User: What is the target, and where does the binder sit on it?

Expert: It is a small ubiquitin-related modifier (SUMO) from the plant tribe Anthemideae. The binder, an antibody Fv, covers several strands and the loops around them, a surface with both hydrophobic and acidic side chains. The structures are predictions, and every binding outcome is inferred from them, with nothing measured.

User: Here are the sequences, numbered sequentially along each chain rather than by an antibody scheme.

Target: MKPVKSEDKKPFGNQSVHINLKVKSQDGMEVSFRIKRNTKLQTLINEYCDKQSKETKGSVILLNGDHFSAEKTPDELEMEDGDEIEFMLHMDGGGGRSSWI

Starting Fv: VH: EVQLVESGGGLVQPGRSLRLSCAASGFTVRKDNMHWARQVPGKGLEWVSGIKKGRKTAEYADSVKGRFAMSRDNAKNSLYLEMNSLRTEDTALYYCAKYSFTLTIGQLYYTSVWGQGTTVTVSS VL: DIQMTQSPSSLSASVGDRVTITCRASQSVYFLLSWYQQKPGKAPKLLINSATNLQSGVPPWFSGSGSGTDFTLTISSLQPEDFATYYCQQQYNLRKTFGQGTKVEIK

Predicted structure:
């Protein structure tokens, strides 16, 4: 979540407190977020799902292409500005279910 | 053209240390996931260690954890593998590898680029 | 770690044979699985990414299938240049573990 207050000097405006991330989905949509570095990534995933009317059930969620624990924070995962979370449904690339077959 | 060139291999006695280098060209090592793998002659491939793009913290295979240290030198566009307390089981050809991914509409696409390897022999 | 188990460890086949190699993961890796070919003295060559996607320049008689924990590499008609060792590797997390390899030898 982006800070909504206009007073972002010294302690709140310090770039090390916040991180800019993006969530990219297989449909080509990309949503940017600005969150505190001590925020659990589950919070961001929940916000993304609510905003995009998506569910986590049956989804593969990756950080820069790899599995990660959403209970971790950007600090714990050593994340940087511009890091990407990839949100994918179990699909085989044709809009159907993935190749469970 | 993307290239990876490993160096620093050699013959060492058990218990000693050796540092491998991997010089990269055609891309920036900070911007990609980088890994070390190894292969005992005539045997299979083994993942050794990896570091995500932009990170300082690496992960290690259990067989080398606590003895090996992987690092990235962004100024020299290079990777290093510091190998301490070497054992005869560490004798292998060591490869440096770059792993990349792309998410496009309906598709996650992985690629990898490998160096030629550098040989480490740990023997009395 | 996610253990990757290949079967068989080796096989003998003739040119023209259909060859099937399996790879099982100790937990779901979804479709995040790669297949490599390696010839003596060479670095591994990526054949298939994401379980089913052939790399550019890979002959059409190679194919991959499966998801979750069970994966298959198929060589529909073995060619002389295909005698090699084949490896699966999971791409699910940073600890990119390999299967133990399958050596395909000439009968």
């Amino acid at each position: 979540m982006k800070p909504v207050k206009s007073e972002d000097k010294k302690p709140f405006g310090n770039q090390s407190v916040h991180i800019n991330l993006k969530v990219k989905s297989q449909d080509g949509m990309e949503v940017s977020f600005r969150i505190k570095r001590n925020t659990k990534l589950q919070t961001l995933i929940n916000e993304y799902c609510d905003k995009q009317s998506k569910e986590t059930k049956g989804s593969v969620i990756l950080l820069n292409g790899d599995h990660f624990s959403a209970e971790k924070t950007p600090d714990e995962l050593e994340m940087e500005d511009g890091d990407e979370i990839e949100f994918m449904l179990h699909m085989d690339g044709g809009g159907g279910r993935s190749s469970w077959i | 053209e993307v290239q990876l060139v490993e160096s620093g291999g050699g013959l060492v006695q058990p218990g000693r240390s050796l540092r491998l280098s991997c010089a990269a060209s055609g891309f920036t090592v900070r911007k990609d996931n980088m890994h070390w793998a190894r292969q005992v002659p005539g045997k299979g491939l083994e993942w050794v260690s990896g570091i995500k793009k932009g990170r300082k913290t690496a992960e290690y295979a259990d067989s080398v954890k606590g003895r090996f240290a992987m690092s990235r030198d962004n100024a020299k566009n290079s990777l290093y593998l510091e190998m301490n307390s070497l054992r005869t089981e560490d004798t292998a050809l060591y490869y440096c590898a770059k792993y990349s991914f792309t998410l496009t509409i309906g598709q996650l696409y992985y690629t990898s680029v490998w160096g030629q390897g550098t040989t480490v022999t740990v023997s009395s | 770690d996610i253990q990757m188990t290949q079967s068989p460890s080796s096989l003998s086949a003739s040119v023209g044979d259909r060859v099937t190699i399996t790879c099982r993961a100790s937990q779901s890796v979804y479709f995040l699985l790669s297949w490599y070919q390696q010839k003596p003295g060479k670095a591994p060559k990526l054949l298939i990414n994401s379980a089913t996607n052939l790399q550019s320049g890979v002959p059409p008689w190679f194919s991959g299938s499966g998801s979750g924990t069970d994966f298959t590499l198929t060589i529909s008609s073995l060619q002389p240049e295909d005698f090699a060792t084949y490896y699966c590797q999971q791409q699910y997390n940073l600890r990119k573990t390999f299967g133990q390899g399958t050596k395909v030898e000439i009968k």

Is VH Lys52Ser predicted to strengthen or weaken binding?

Expert: It is predicted to strengthen it. In CDR-H2, Lys52 rests against target Asp66 without a salt bridge, whereas serine only grazes it. Elsewhere, VL Ser67 comes to lie against target Gly95. A small residue may simply fit better here, though the contacts give no clear reason. This variant becomes the current lead, on which the next mutation is made.

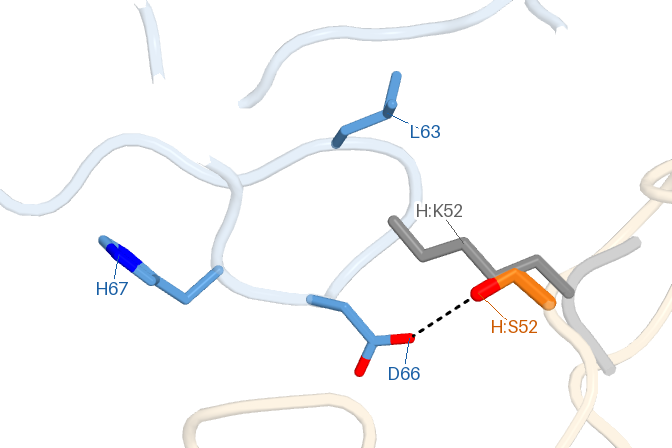
VH Lys52Ser near target Leu63, Asp66 and His67, with the old side chain gray, the new one orange and target residues blue. Dashes in these pictures mark polar contacts in a single prediction; the text counts only contacts that most of the models share.

User: Tell me plainly whether VL Tyr92Leu with VL Leu94Arg helps or harms.

Expert: The pair harms predicted binding badly. In CDR-L3, Tyr92 lies against target His67 and hydrogen-bonds to it, both backbone to backbone and through a further bond. Leucine loses that further bond. Arg94 presses closer to target Asp66 than leucine does, but forms no salt bridge. The pose shifts, and the blame cannot be divided between the mutations. Neither is kept.

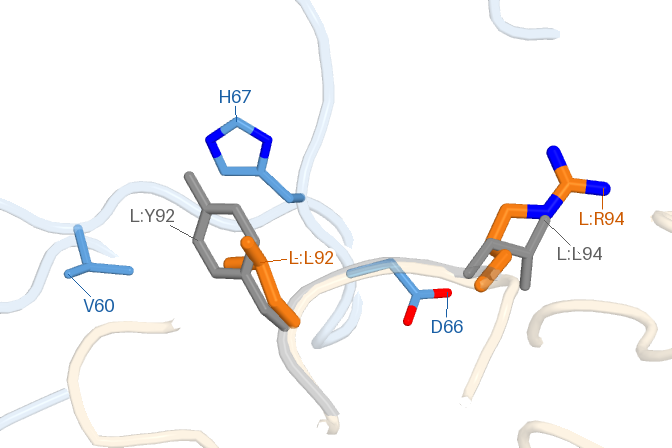
VL Tyr92Leu and Leu94Arg with target Val60, Asp66 and His67.

User: Before I put VL Tyr92Ser on the order sheet, does it hurt binding?

Expert: Yes, predicted binding suffers severely. With serine in place of the tyrosine at target His67, the Fv has no reliably placed complex. Serine still has a hydroxyl, so the ring's size and reach probably matter.

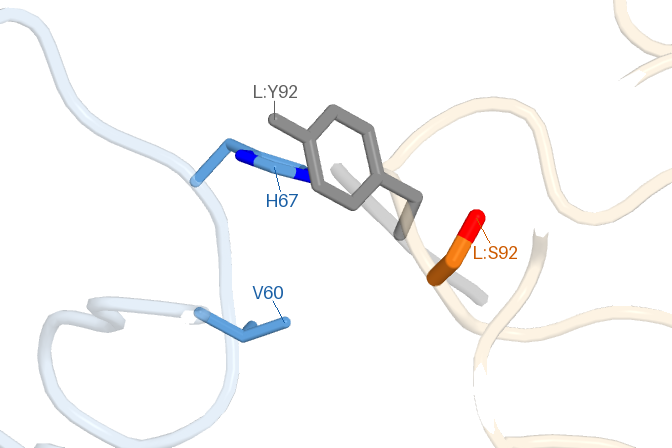
VL Tyr92Ser with target Val60 and His67.

User: I only have budget for variants that improve binding. Does VL Tyr92Ile qualify?

Expert: It doesn't; predicted binding drops sharply. Isoleucine retains the backbone pairing with target His67 but loses the packing and the additional hydrogen bond. A branched aliphatic group seems a poor substitute for a flat ring beside histidine.

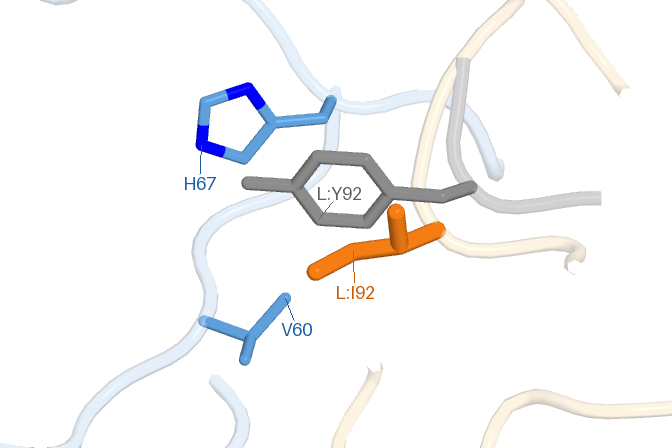
VL Tyr92Ile with target Val60 and His67.

User: For VH Lys53Asn, which direction does binding move?

Expert: Downward, in the prediction. This CDR-H2 residue goes from brushing target Asn64 to sitting against it, but VH Leu103 loses contact with target Glu86, and VL Ser67 with target Gly95. Removing a positive charge near an acidic surface may also cost something. Lys53 stays.

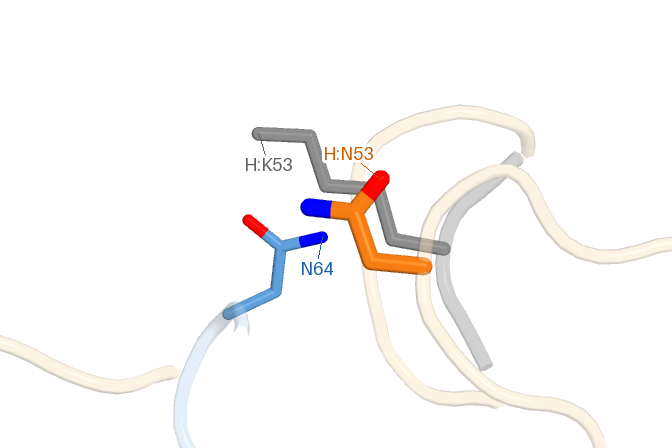
VH Lys53Asn with target Asn64.

User: Does VH Arg55Trp undermine what the current lead does well?

Expert: Yes, predicted binding is far worse. In the current lead, Arg55 of CDR-H2 forms a salt bridge with target Asp83, hydrogen-bonds to the backbone of Leu77 and Glu78, and lies along Glu78. With tryptophan, no convincing pose emerges. A rigid, neutral ring presumably cannot replace a flexible, positively charged donor in this acidic patch.

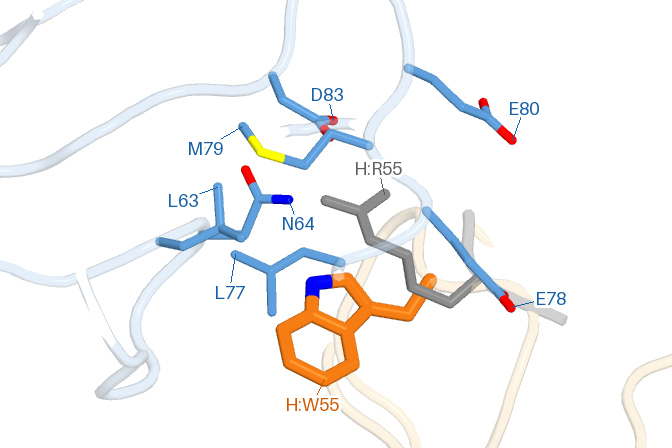
VH Arg55Trp with target Leu77, Glu78, Asp83 and their neighbors.

User: Is VL Asn93Pro expected to strengthen or weaken binding?

Expert: It is expected to weaken it. Asn93 only skims target Asp66 and His67, and proline skims just His67. The larger losses are in VH, where Asn33 gives up its hydrogen bond to target Asp66, and Arg55 and Thr57 lose contacts with Glu78. Proline may constrain CDR-L3 enough to alter how the Fv sits, so Asn93 stays.

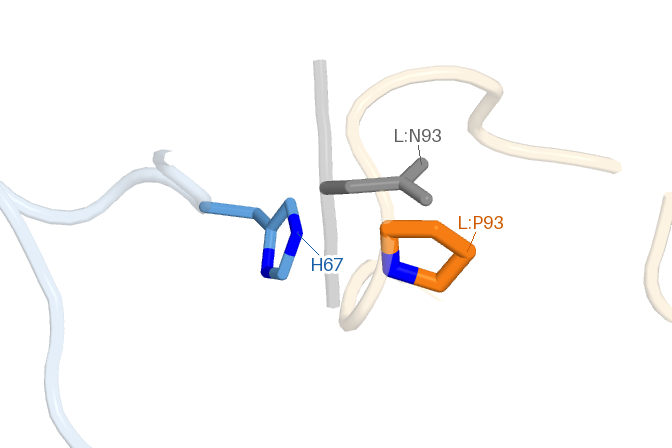
VL Asn93Pro with target His67.

User: Does VH Asn33Asp together with VH Lys56Arg help or harm?

Expert: It does heavy harm to predicted binding. In the current lead, Asn33 of CDR-H1 hydrogen-bonds to target Asp66, and the backbone of Lys56 in CDR-H2 bonds to target Glu78. The variant cannot be placed with confidence. Repulsion between Asp33 and Asp66 is plausible, but neither mutation is tested alone.

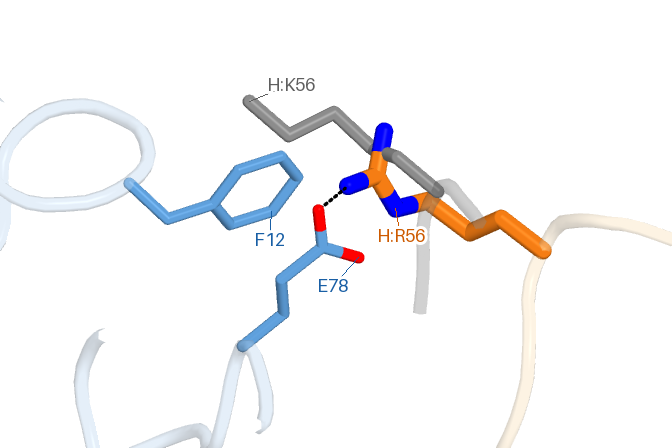
VH Lys56Arg with target Phe12 and Glu78.

User: If I order VL Tyr30Asn, does it hurt binding?

Expert: Yes, binding is predicted to suffer. Tyr30 in CDR-L1 covers target Val60 and Met91, while asparagine reaches only Val60. VH Tyr110 also loses its packing on target Gly65. A small polar side chain probably covers this hydrophobic spot less well.

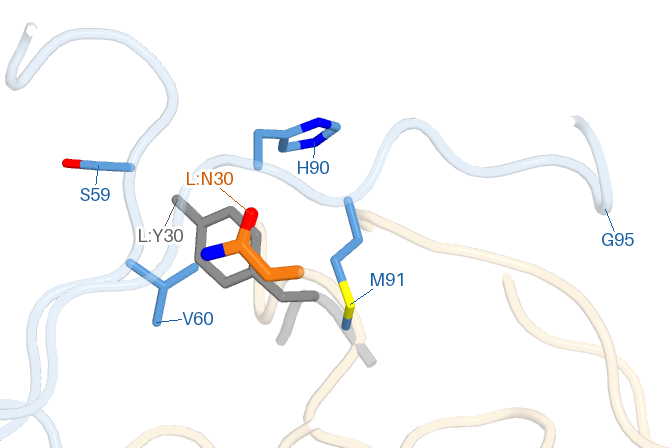
VL Tyr30Asn with target Val60, Met91 and nearby residues.

User: Does VH Phe101His qualify for my budget?

Expert: It qualifies; predicted binding goes up. Phe101 in CDR-H3 leans on target Asn64, Gly65 and Glu86, a polar setting for a hydrophobic ring. Histidine still rests on Asn64 and Gly65, and adds hydrogen bonds to the Gly65 backbone and to Glu86. VH Asn33 also gains a bond to the backbone of target Asn64. A ring that can hydrogen-bond appears to suit this spot, and the variant becomes the current lead.

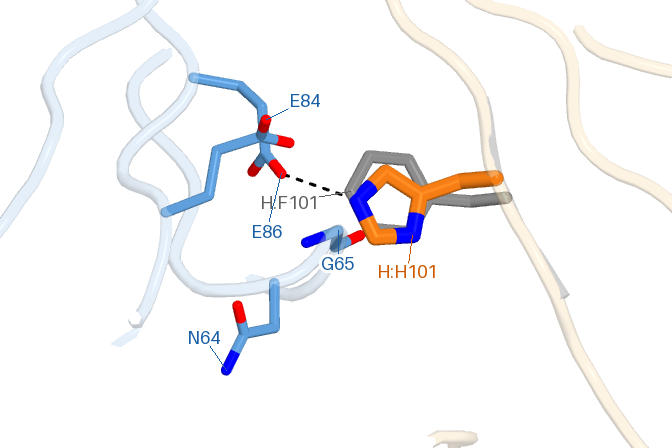
VH Phe101His with target Asn64, Gly65, Glu84 and Glu86.

User: Which way does VH Tyr110Leu move binding?

Expert: Downward: modelled binding deteriorates. Tyr110 in CDR-H3 sits against target Gly65 and hydrogen-bonds to its backbone. Leucine has no side-chain donor and hardly reaches it. VH His101 also switches its backbone partner from target Gly65 to Asn64. Losing this hold on Gly65 is the likely cost, and the mutation is dropped.

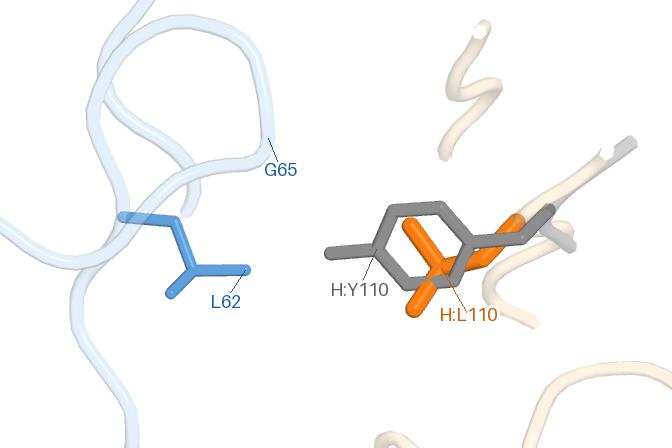
VH Tyr110Leu with target Leu62 and Gly65.

User: Does VL Leu32Ile undermine the current lead?

Expert: Yes, it lowers predicted binding. Either residue at this CDR-L1 position contacts target Leu62, but with isoleucine the pose shifts and VL Tyr92 also meets Leu62. Since the chemistry is so similar, branching closer to the backbone may be what disturbs the fit. Leu32 stays.

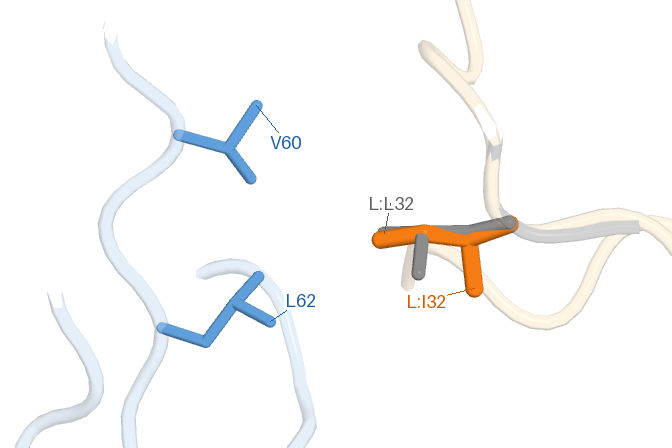
VL Leu32Ile with target Val60 and Leu62.

User: Is VL Thr52Val with VL Tyr92Gln predicted to strengthen or weaken binding?

Expert: It is predicted to weaken it greatly. Valine gives CDR-L2 a contact with target Gly95, where threonine has no steady partner. Glutamine keeps the packing and backbone pairing with target His67 but lacks tyrosine's additional hydrogen bond. VH Asn33 and Arg55 also lose contacts with target Asp66 and Glu78, respectively. This fits the other replacements of Tyr92, though Val52 could contribute.

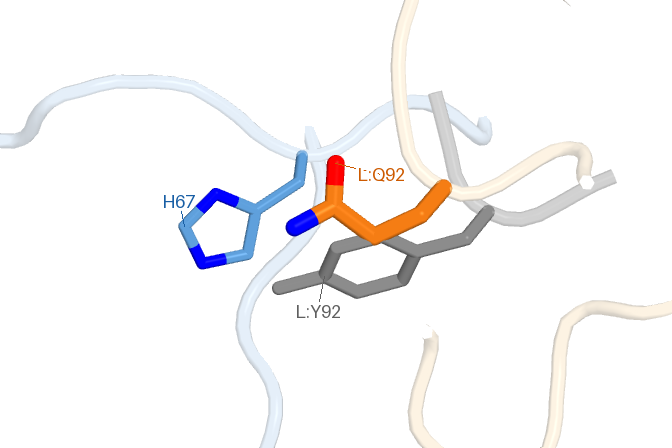
VL Tyr92Gln with target His67.

User: Plainly, does VH Ile105Val with VH Tyr110Arg help or harm?

Expert: It helps, according to the prediction. At CDR-H3 position 105, valine grazes target Gln26, Asp27 and Gly28 just as isoleucine does. Arg110 gives up tyrosine's packing on target Gly65 but, unlike leucine, preserves the hydrogen bond to its backbone. VH Asn33 loses its bond to target Asp66. Arginine's charge may suit the acidic surroundings, but the contacts don't explain the gain, and neither mutation can be credited alone. Both enter the current lead.

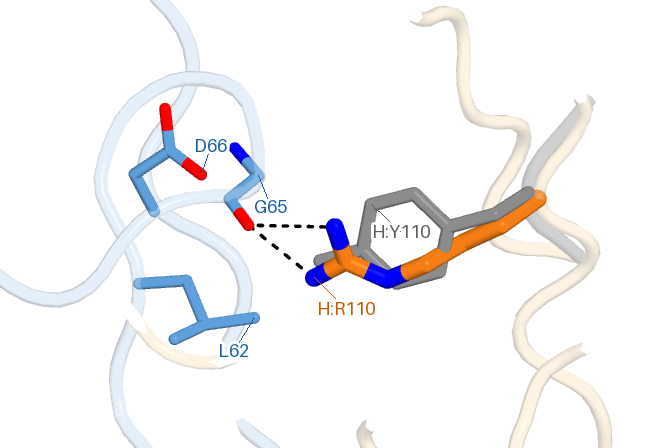
VH Tyr110Arg with target Leu62, Gly65 and Asp66.

User: Before I order VH Asn33Phe with VL Tyr92Ala, does that hurt binding?

Expert: Yes, predicted binding falls steeply, and no dependable pose remains. Phenylalanine cannot supply Asn33's hydrogen bond to the backbone of target Asn64, and alanine removes the ring that meets target His67. Either change could be responsible, so neither is kept.

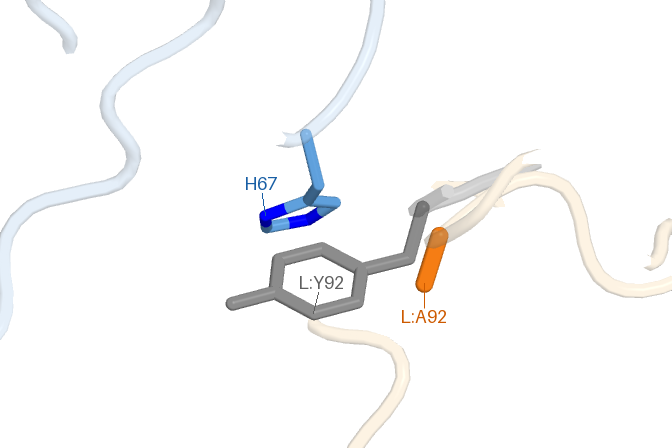
VL Tyr92Ala with target His67.

User: Does VH Gln107Ser earn a place in the budget?

Expert: It doesn't; predicted binding is about flat. Gln107 in CDR-H3 just brushes target Ile101, and serine brushes Trp100 instead. Such glancing contact with the target's tail probably contributes little. The current lead is unchanged.

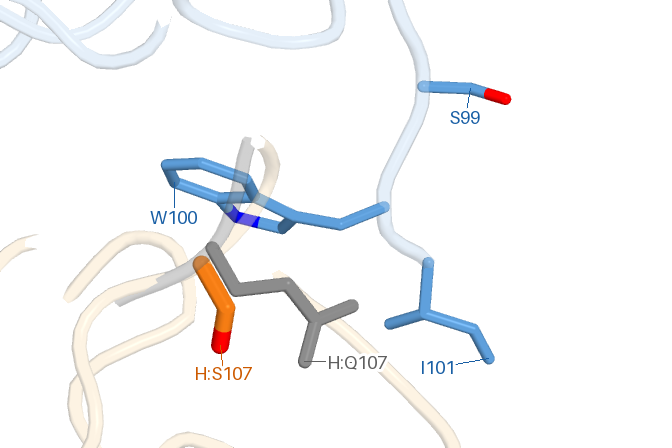
VH Gln107Ser with target Ser99, Trp100 and Ile101.

User: What is the direction for VL Tyr92Phe with VL Asn93Ser?

Expert: Downward for predicted binding. Phenylalanine still lies against target His67 but loses its hydrogen bonding there, including the backbone pairing. Ser93 loses asparagine's light touch on target Asp66 and His67. New bonds from VH Asn33 and Ser52 to Asp66 don't compensate. The drop is milder than with the other Tyr92 replacements, suggesting that the ring does part of the job, though Ser93 clouds the comparison.

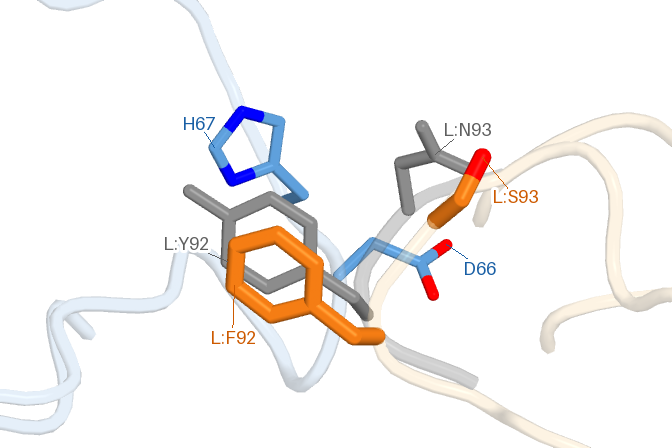
VL Tyr92Phe and Asn93Ser with target Asp66 and His67.

User: Which design is best overall?

Expert: The one carrying VH Lys52Ser, Phe101His, Ile105Val and Tyr110Arg, with VL unchanged. It is predicted to bind far better than the starting Fv, and its interface is modelled with confidence.

Its sequence is: VH: EVQLVESGGGLVQPGRSLRLSCAASGFTVRKDNMHWARQVPGKGLEWVSGISKGRKTAEYADSVKGRFAMSRDNAKNSLYLEMNSLRTEDTALYYCAKYSHTLTVGQLYRTSVWGQGTTVTVSS VL: DIQMTQSPSSLSASVGDRVTITCRASQSVYFLLSWYQQKPGKAPKLLINSATNLQSGVPPWFSGSGSGTDFTLTISSLQPEDFATYYCQQQYNLRKTFGQGTKVEIK

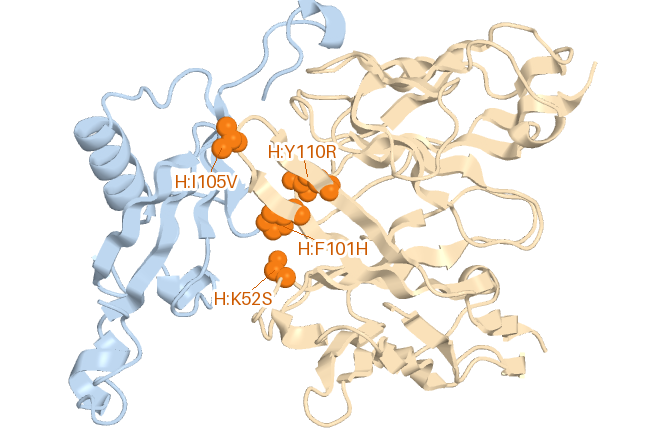
The whole final complex, with the target pale blue, the binder pale orange and the side chains that differ from the start as orange spheres.

User: So what does this target want from a binder?

Expert: The predictions favor hydrogen-bonding partners along the target loop from Asn64 to His67. That means tyrosine at VL 92 against His67, histidine at VH 101 between Gly65 and Glu86, and a long donor at VH 110 for the Gly65 backbone, either tyrosine or the arginine that arrives with Val105. Nearby, they favor serine over lysine at VH 52.

They also favor arginine at VH 55, beside target Leu77 and Glu78, and lysine over asparagine at VH 53. VH Arg30 and VL Lys96 form salt bridges with target Glu80 and Asp66, respectively, though neither is varied.

The hydrophobic patch is best served by VL Tyr30 on target Val60 and VL Leu32 on Leu62. VH Leu103, VH Leu108 and VL Phe31, also unvaried, cover target Met88.

The predictions argue most strongly against replacing VL Tyr92 or putting tryptophan at VH 55. They also disfavor proline at VL 93, isoleucine at VL 32, asparagine at VL 30 and leucine at VH 110. Aspartate and phenylalanine at VH 33 are suspect too, although each appears only alongside another mutation.